Side-chain swaps in a minibinder against a chromosome partitioning protein

Target, a chromosome partitioning protein: MTKIISFIGQKGGSGKSTIAVHFAMEALLSQEGCQVAIIDMDPQGSVLEWSRMRKDANPVVVSATAKTLEQTLKQAQEEGFDYVVVDTPGRQDTTLIELVSAMSDLILLPLRPSLFDVRAVAGTITLLNAKACKMRFLLSQTPARGNQVADAEAYCARAHSEVAITRSKIGYRTAFQKAMIDGQGVQEVGRDGKKGQLEIAGLFEEILDLLGN

Starting binder: SEEEDKKFVKLYQDLKDEIKEAIAKTTDEEKKEIYKSFLKYIQDFYEDYQDGDEEAEDLIELFEDILEDFEEELQ

All structures and effects described here came from computational prediction, and no binding was measured.

Step 1. F45N replaced a phenylalanine in the binder's second helix that rested against target T142, P143 and Y172. It was evaluated for its predicted effect on binding, and the call was strongly unfavorable. The variant could not be placed reliably on the target, probably because a small, polar asparagine cannot fill the space of an aromatic ring.

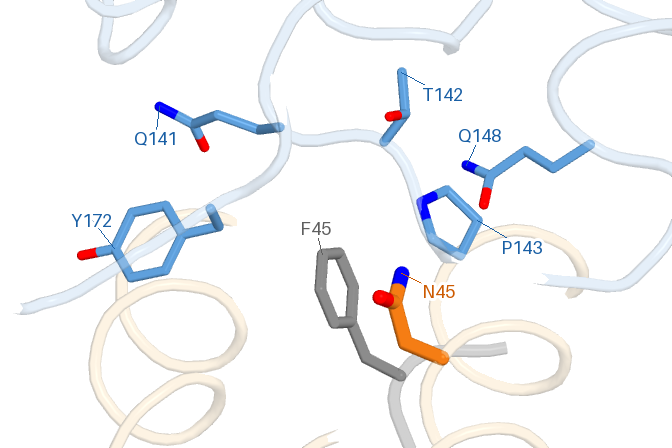
F45N near target T142, P143 and Y172, with the old side chain gray, the new one orange and target residues blue. Each close-up shows one of several predicted models, with close polar atoms joined by dashes; the text follows the consensus of the predictions, so the two can differ.

Step 2. D69I, in the third helix, removed an aspartate that formed a salt bridge with target R112 and touched F116, though it lay near the like-charged D117. With this swap, binding was predicted to be much poorer. No dependable pose emerged, suggesting that pairing with R112 mattered more than any repulsion from D117.

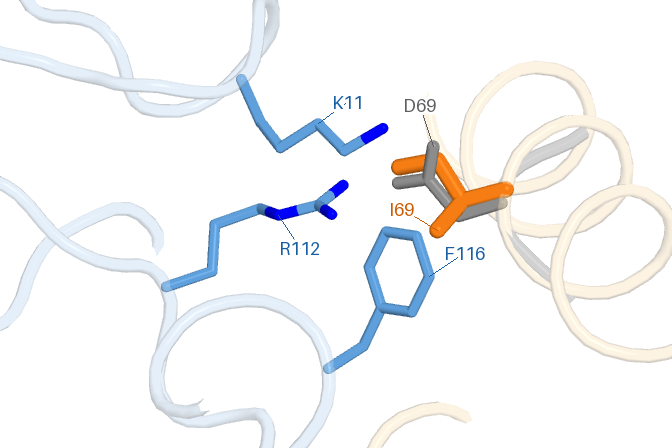
D69I, laid onto the earlier design's pose, near target K11, R112 and F116.

Step 3. E30P changed a second-helix glutamate that only grazed target R119. The predicted effect on binding was strongly negative. Proline made no lasting target contact. So faint a lost contact hardly explains the result, but proline may have disturbed the helix.

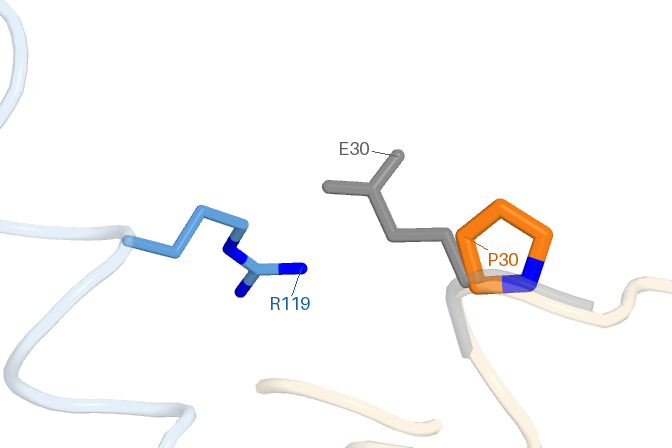
E30P beside target R119.

Step 4. E33L, K40Q and E61P came together. In the second helix, E33 brushed target L115 and K40 lay against N147 and Q148, while E61 in the third had no stable target contact. The model estimated that the set boosted binding, and it became the best design so far. L33 still only brushed L115, Q40 leaned on Q148, and P61 stayed clear of the target. These contacts neither explain the gain nor single out a swap.

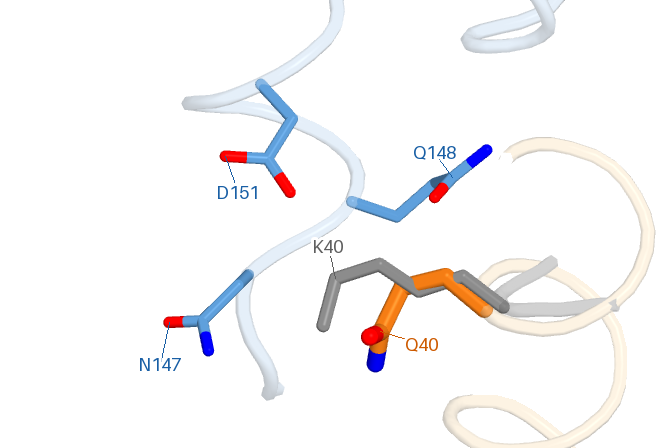
K40Q near target N147, Q148 and D151.

Step 5. S37D, Y41F and D44S altered the middle of the second helix. S37 had hydrogen-bonded to target Q148 and the L115 backbone. Y41 had touched P113, P143 and Q148 and bonded to the Q141 backbone, while D44 had bonded to the backbone of N147 and Q148. The computed call on binding was strongly unfavorable. D37 retained bonds to L115 and Q148, but F41, lacking a hydroxyl, lost the Q141 bond, and the shorter S44 touched only P143. Weakening this polar network was the likely cost, though no swap was tested alone.

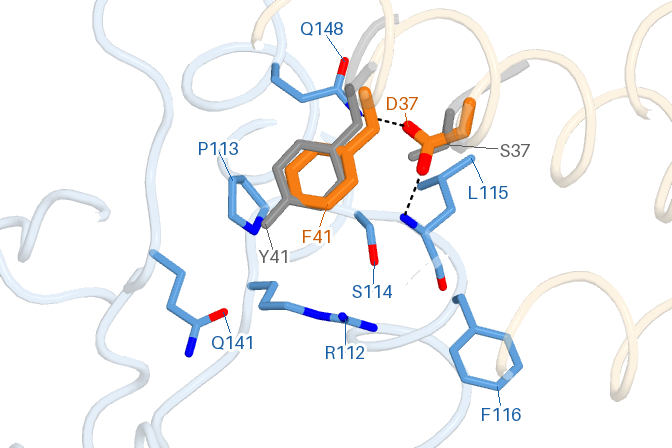
Y41F and S37D among target P113, S114, L115, Q141 and Q148.

Step 6. E47L replaced a second-helix glutamate at the fringe of target R145. Binding was predicted to be better, so the swap was kept. Leucine also just skimmed R145, but binder D44 now touched that arginine, and binder Q40 gained hydrogen bonds to target Q148 and D151. Leucine favors helices and may have helped settle its neighbors.

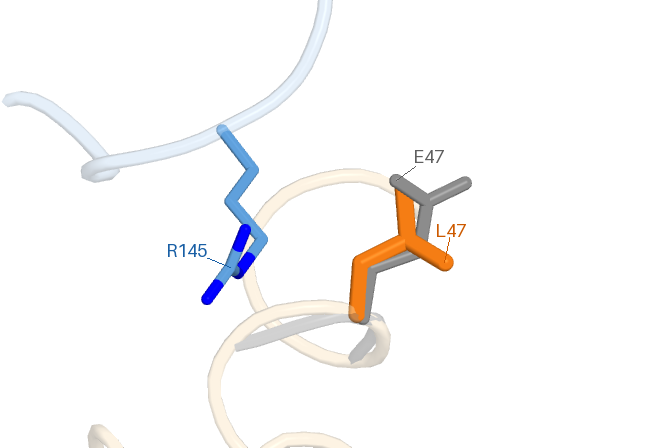
E47L beside target R145.

Step 7. Q40K, Q43E and L62F were combined. Q40 had hydrogen-bonded to target N147, Q148 and D151, Q43 had no persistent contact, and L62 in the third helix lay against target Y172. The modelled effect on binding was strongly negative. K40 traded the hydrogen bonds for a salt bridge with D151, E43 stayed out of contact, and F62 reached Q141 as well as Y172. The larger ring may have crowded that spot, but the cause was not isolated.

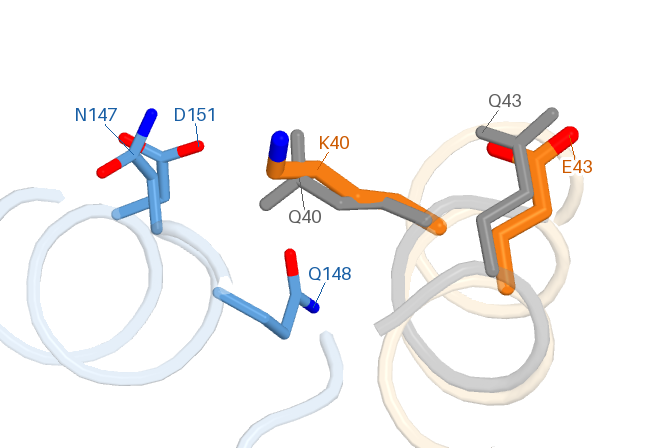
Q40K and Q43E near target N147, Q148 and D151.

Step 8. E54Q removed the charge from a binder loop residue that scarcely reached target Y172. The model estimated that it boosted binding, and it was carried forward. Q54 hydrogen-bonded to the Y172 backbone, and binder D58 gained a bond to target T174. Unlike glutamate, glutamine can donate a hydrogen bond, which plausibly suited this stretch of backbone.

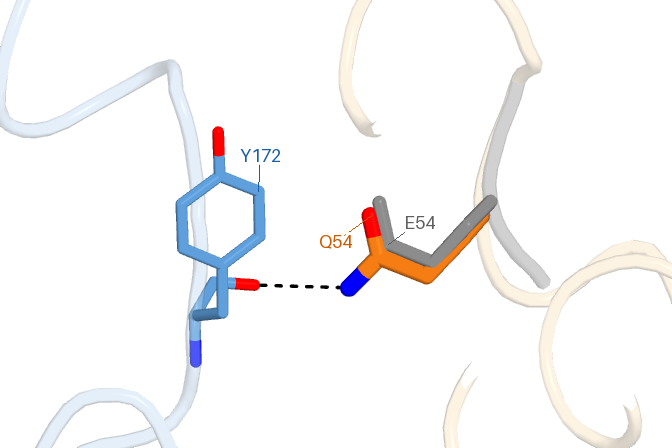
E54Q beside target Y172.

Step 9. L33V and L62M changed binder leucines that grazed target L115 and rested on Y172, respectively. The predicted call on binding was unfavorable. Both new residues kept the same partners, so the contacts offer no explanation. Valine's lower helix preference or methionine's flexibility may have contributed.

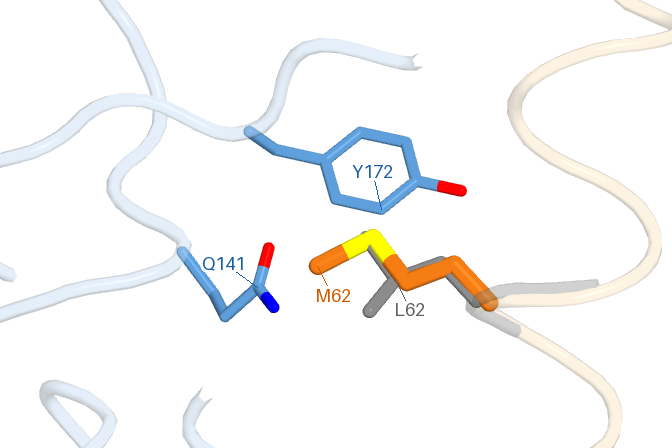
L62M near target Q141 and Y172.

Step 10. L47I altered the binder leucine, which by now lay against target R145. Binding was expected to be comparable, and L47 stayed. Isoleucine made no consistent target contact, and binder D44 also lost touch with R145. Direct packing from position 47 therefore seemed to add little.

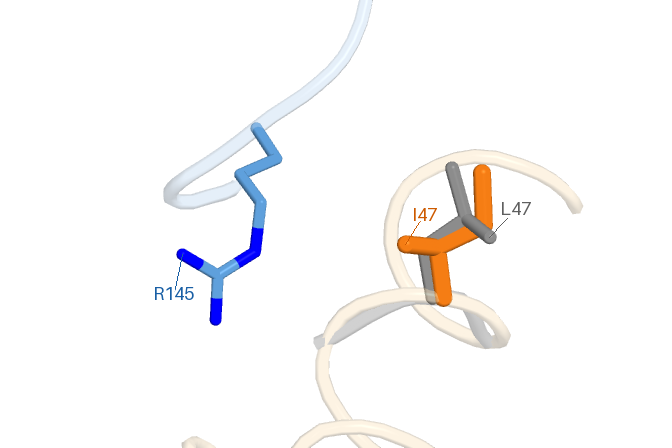
L47I beside target R145.

Step 11. I34Y and E72I were paired. I34, in the second helix, nestled against target L115, F116 and R119, while E72, in the third, at this point just brushed F116. The predicted effect on binding was strongly negative. Y34 lost R119, I72 had no regular contact, and binder D69 and E73 both came away from F116. A bulky tyrosine may have pried this patch apart, though the loss of the glutamate could also have mattered.

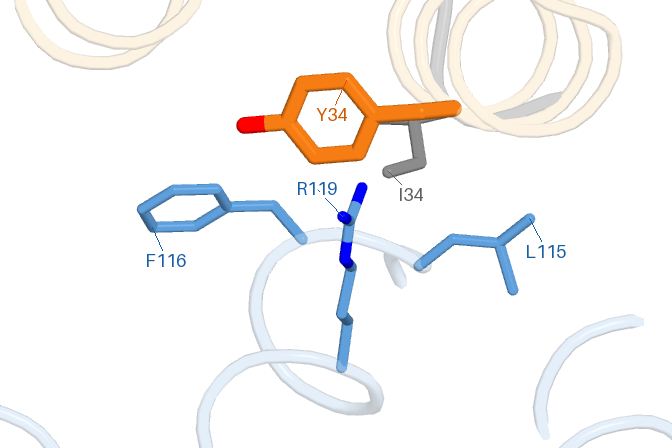
I34Y near target L115, F116 and R119.

Step 12. Q40K, Q54H and E73V replaced binder residues with polar contacts. Q40 had bonded to target N147, Q148 and D151, and Q54 to the Y172 backbone, while third-helix E73 had touched F116 and formed a salt bridge with R119. The model estimated that the set diminished binding. K40 paired with D151, H54 merely leaned on Y172, and V73 kept only F116. Any of the lost polar links could have been responsible.

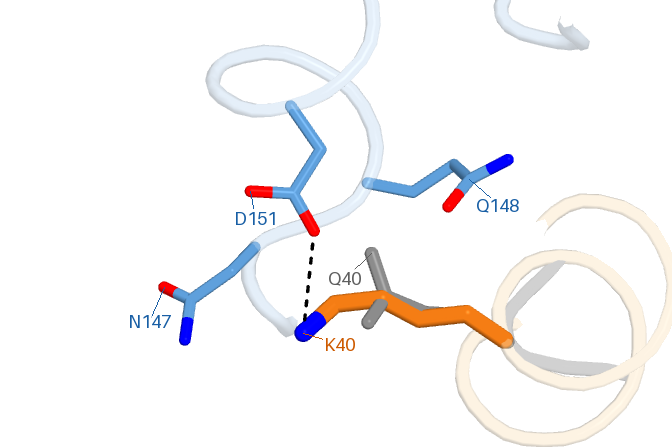
Q40K near target N147, Q148 and D151.

Step 13. Y41M, L47F and D51I all fell in the second helix. Y41 had touched target P113, P143 and Q148 and bonded to Q141. L47 and D51 had both met R145, the aspartate through a salt bridge. The computed call on binding was strongly unfavorable. F47 and I51 still touched R145, without the bridge, but M41 reached only P113 and S114. As in step 5, losing the tyrosine was a plausible but unproven cause.

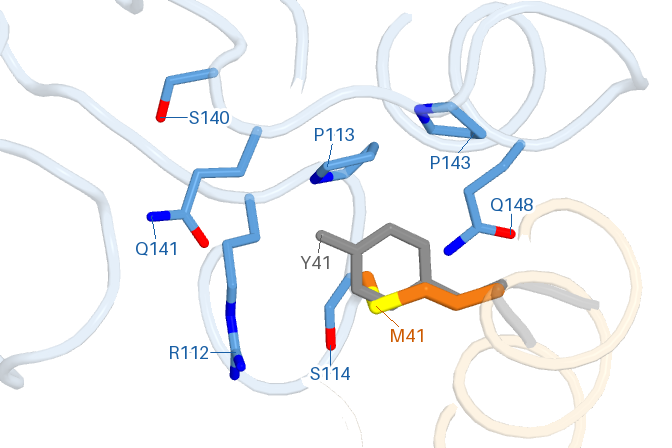
Y41M among target P113, S114, Q141, P143 and Q148.

Step 14. Q40G and D51A trimmed the binder glutamine that bonded to target N147, Q148 and D151 and the aspartate that paired with R145. Binding was predicted to be better, and both swaps were kept. G40 hardly met Q148, A51 rested on R145 without a salt bridge, and the backbone of binder Y41 gained a bond to Q148. Smaller residues may have let the helix sit more snugly, while binder D48 and D53 supplied charge partners for R145. Neither swap can be credited alone.

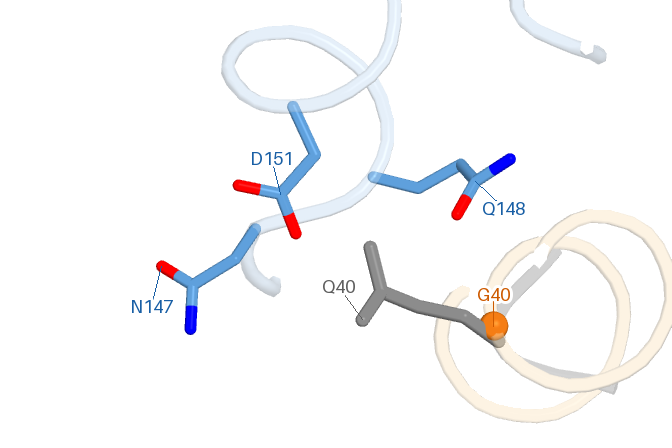
Q40G near target N147, Q148 and D151.

Step 15. G40S added a small side chain where the binder glycine had skimmed target Q148. The predicted effect on binding was neutral, and G40 stayed. Serine hydrogen-bonded to Q148, but the backbones of binder S37 and Y41 lost their bonds to it. The exchange appeared to be roughly even.

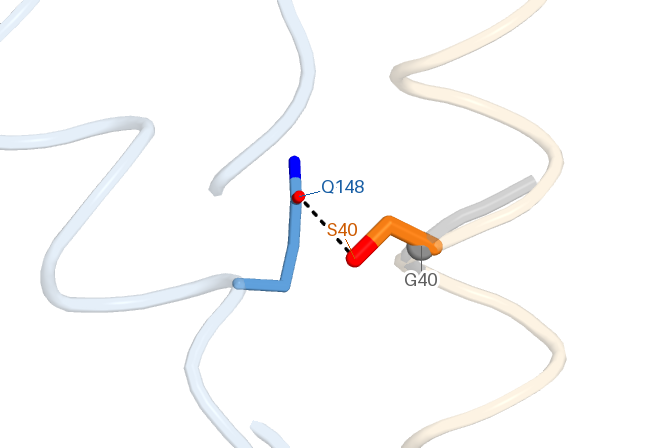
G40S beside target Q148.

Step 16. E30Y, A51L and E73I introduced more hydrophobic side chains. E30 had grazed target R119, A51 had touched R145, and E73 had met F116 and paired with R119. The model estimated that the set diminished binding. Y30 lay against R119, L51 against R145 and I73 against F116, but the salt bridge was gone. As in step 12, that loss may have outweighed the packing, though other swaps accompanied it both times.

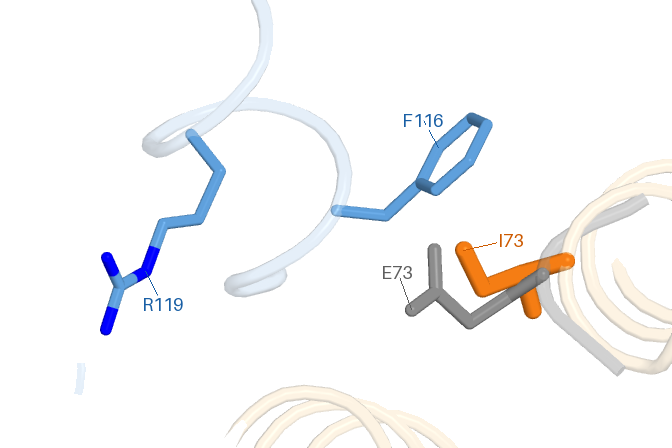
E73I near target F116 and R119.

The best design overall came from step 14 and carried E33L, K40G, E47L, D51A, E54Q and E61P. It was predicted to bind far better than the starting binder, with a confidently modelled interface.

Its sequence: SEEEDKKFVKLYQDLKDEIKEAIAKTTDEEKKLIYKSFLGYIQDFYLDYQAGDQEAEDLIPLFEDILEDFEEELQ

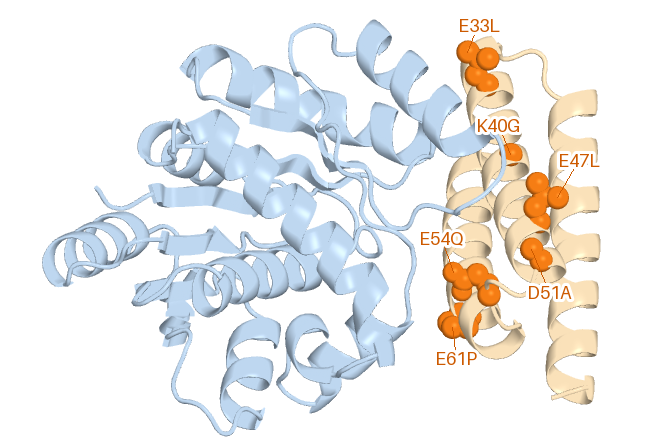
The whole final complex, with the target pale blue, the binder pale orange and side chains that differ from the start as orange spheres.

Against this target, the predictions favored a nonpolar core flanked by polar and acidic groups. Binder I34 and F38 covered target F116, F45 met T142, P143 and Y172, and L59 and L62 also lay against Y172. Binder S37, Y41 and D44 supplied hydrogen bonds to the target backbone, and Q54 added a neutral amide at Y172. Acids faced the target's basic residues: D69 at R112, E72 at K11, E73 at R119, and D48 and D53 at R145. Small residues suited binder positions 40 and 51, and leucine or isoleucine suited 47.

The clearest things to avoid, each tested alone, were asparagine at binder position 45, isoleucine at 69 and proline at 30. With less certainty, because the swaps came in groups, the predictions also disfavored replacing Y41, shortening D44, removing the charge at 73, or placing aromatic rings at 34 and 62.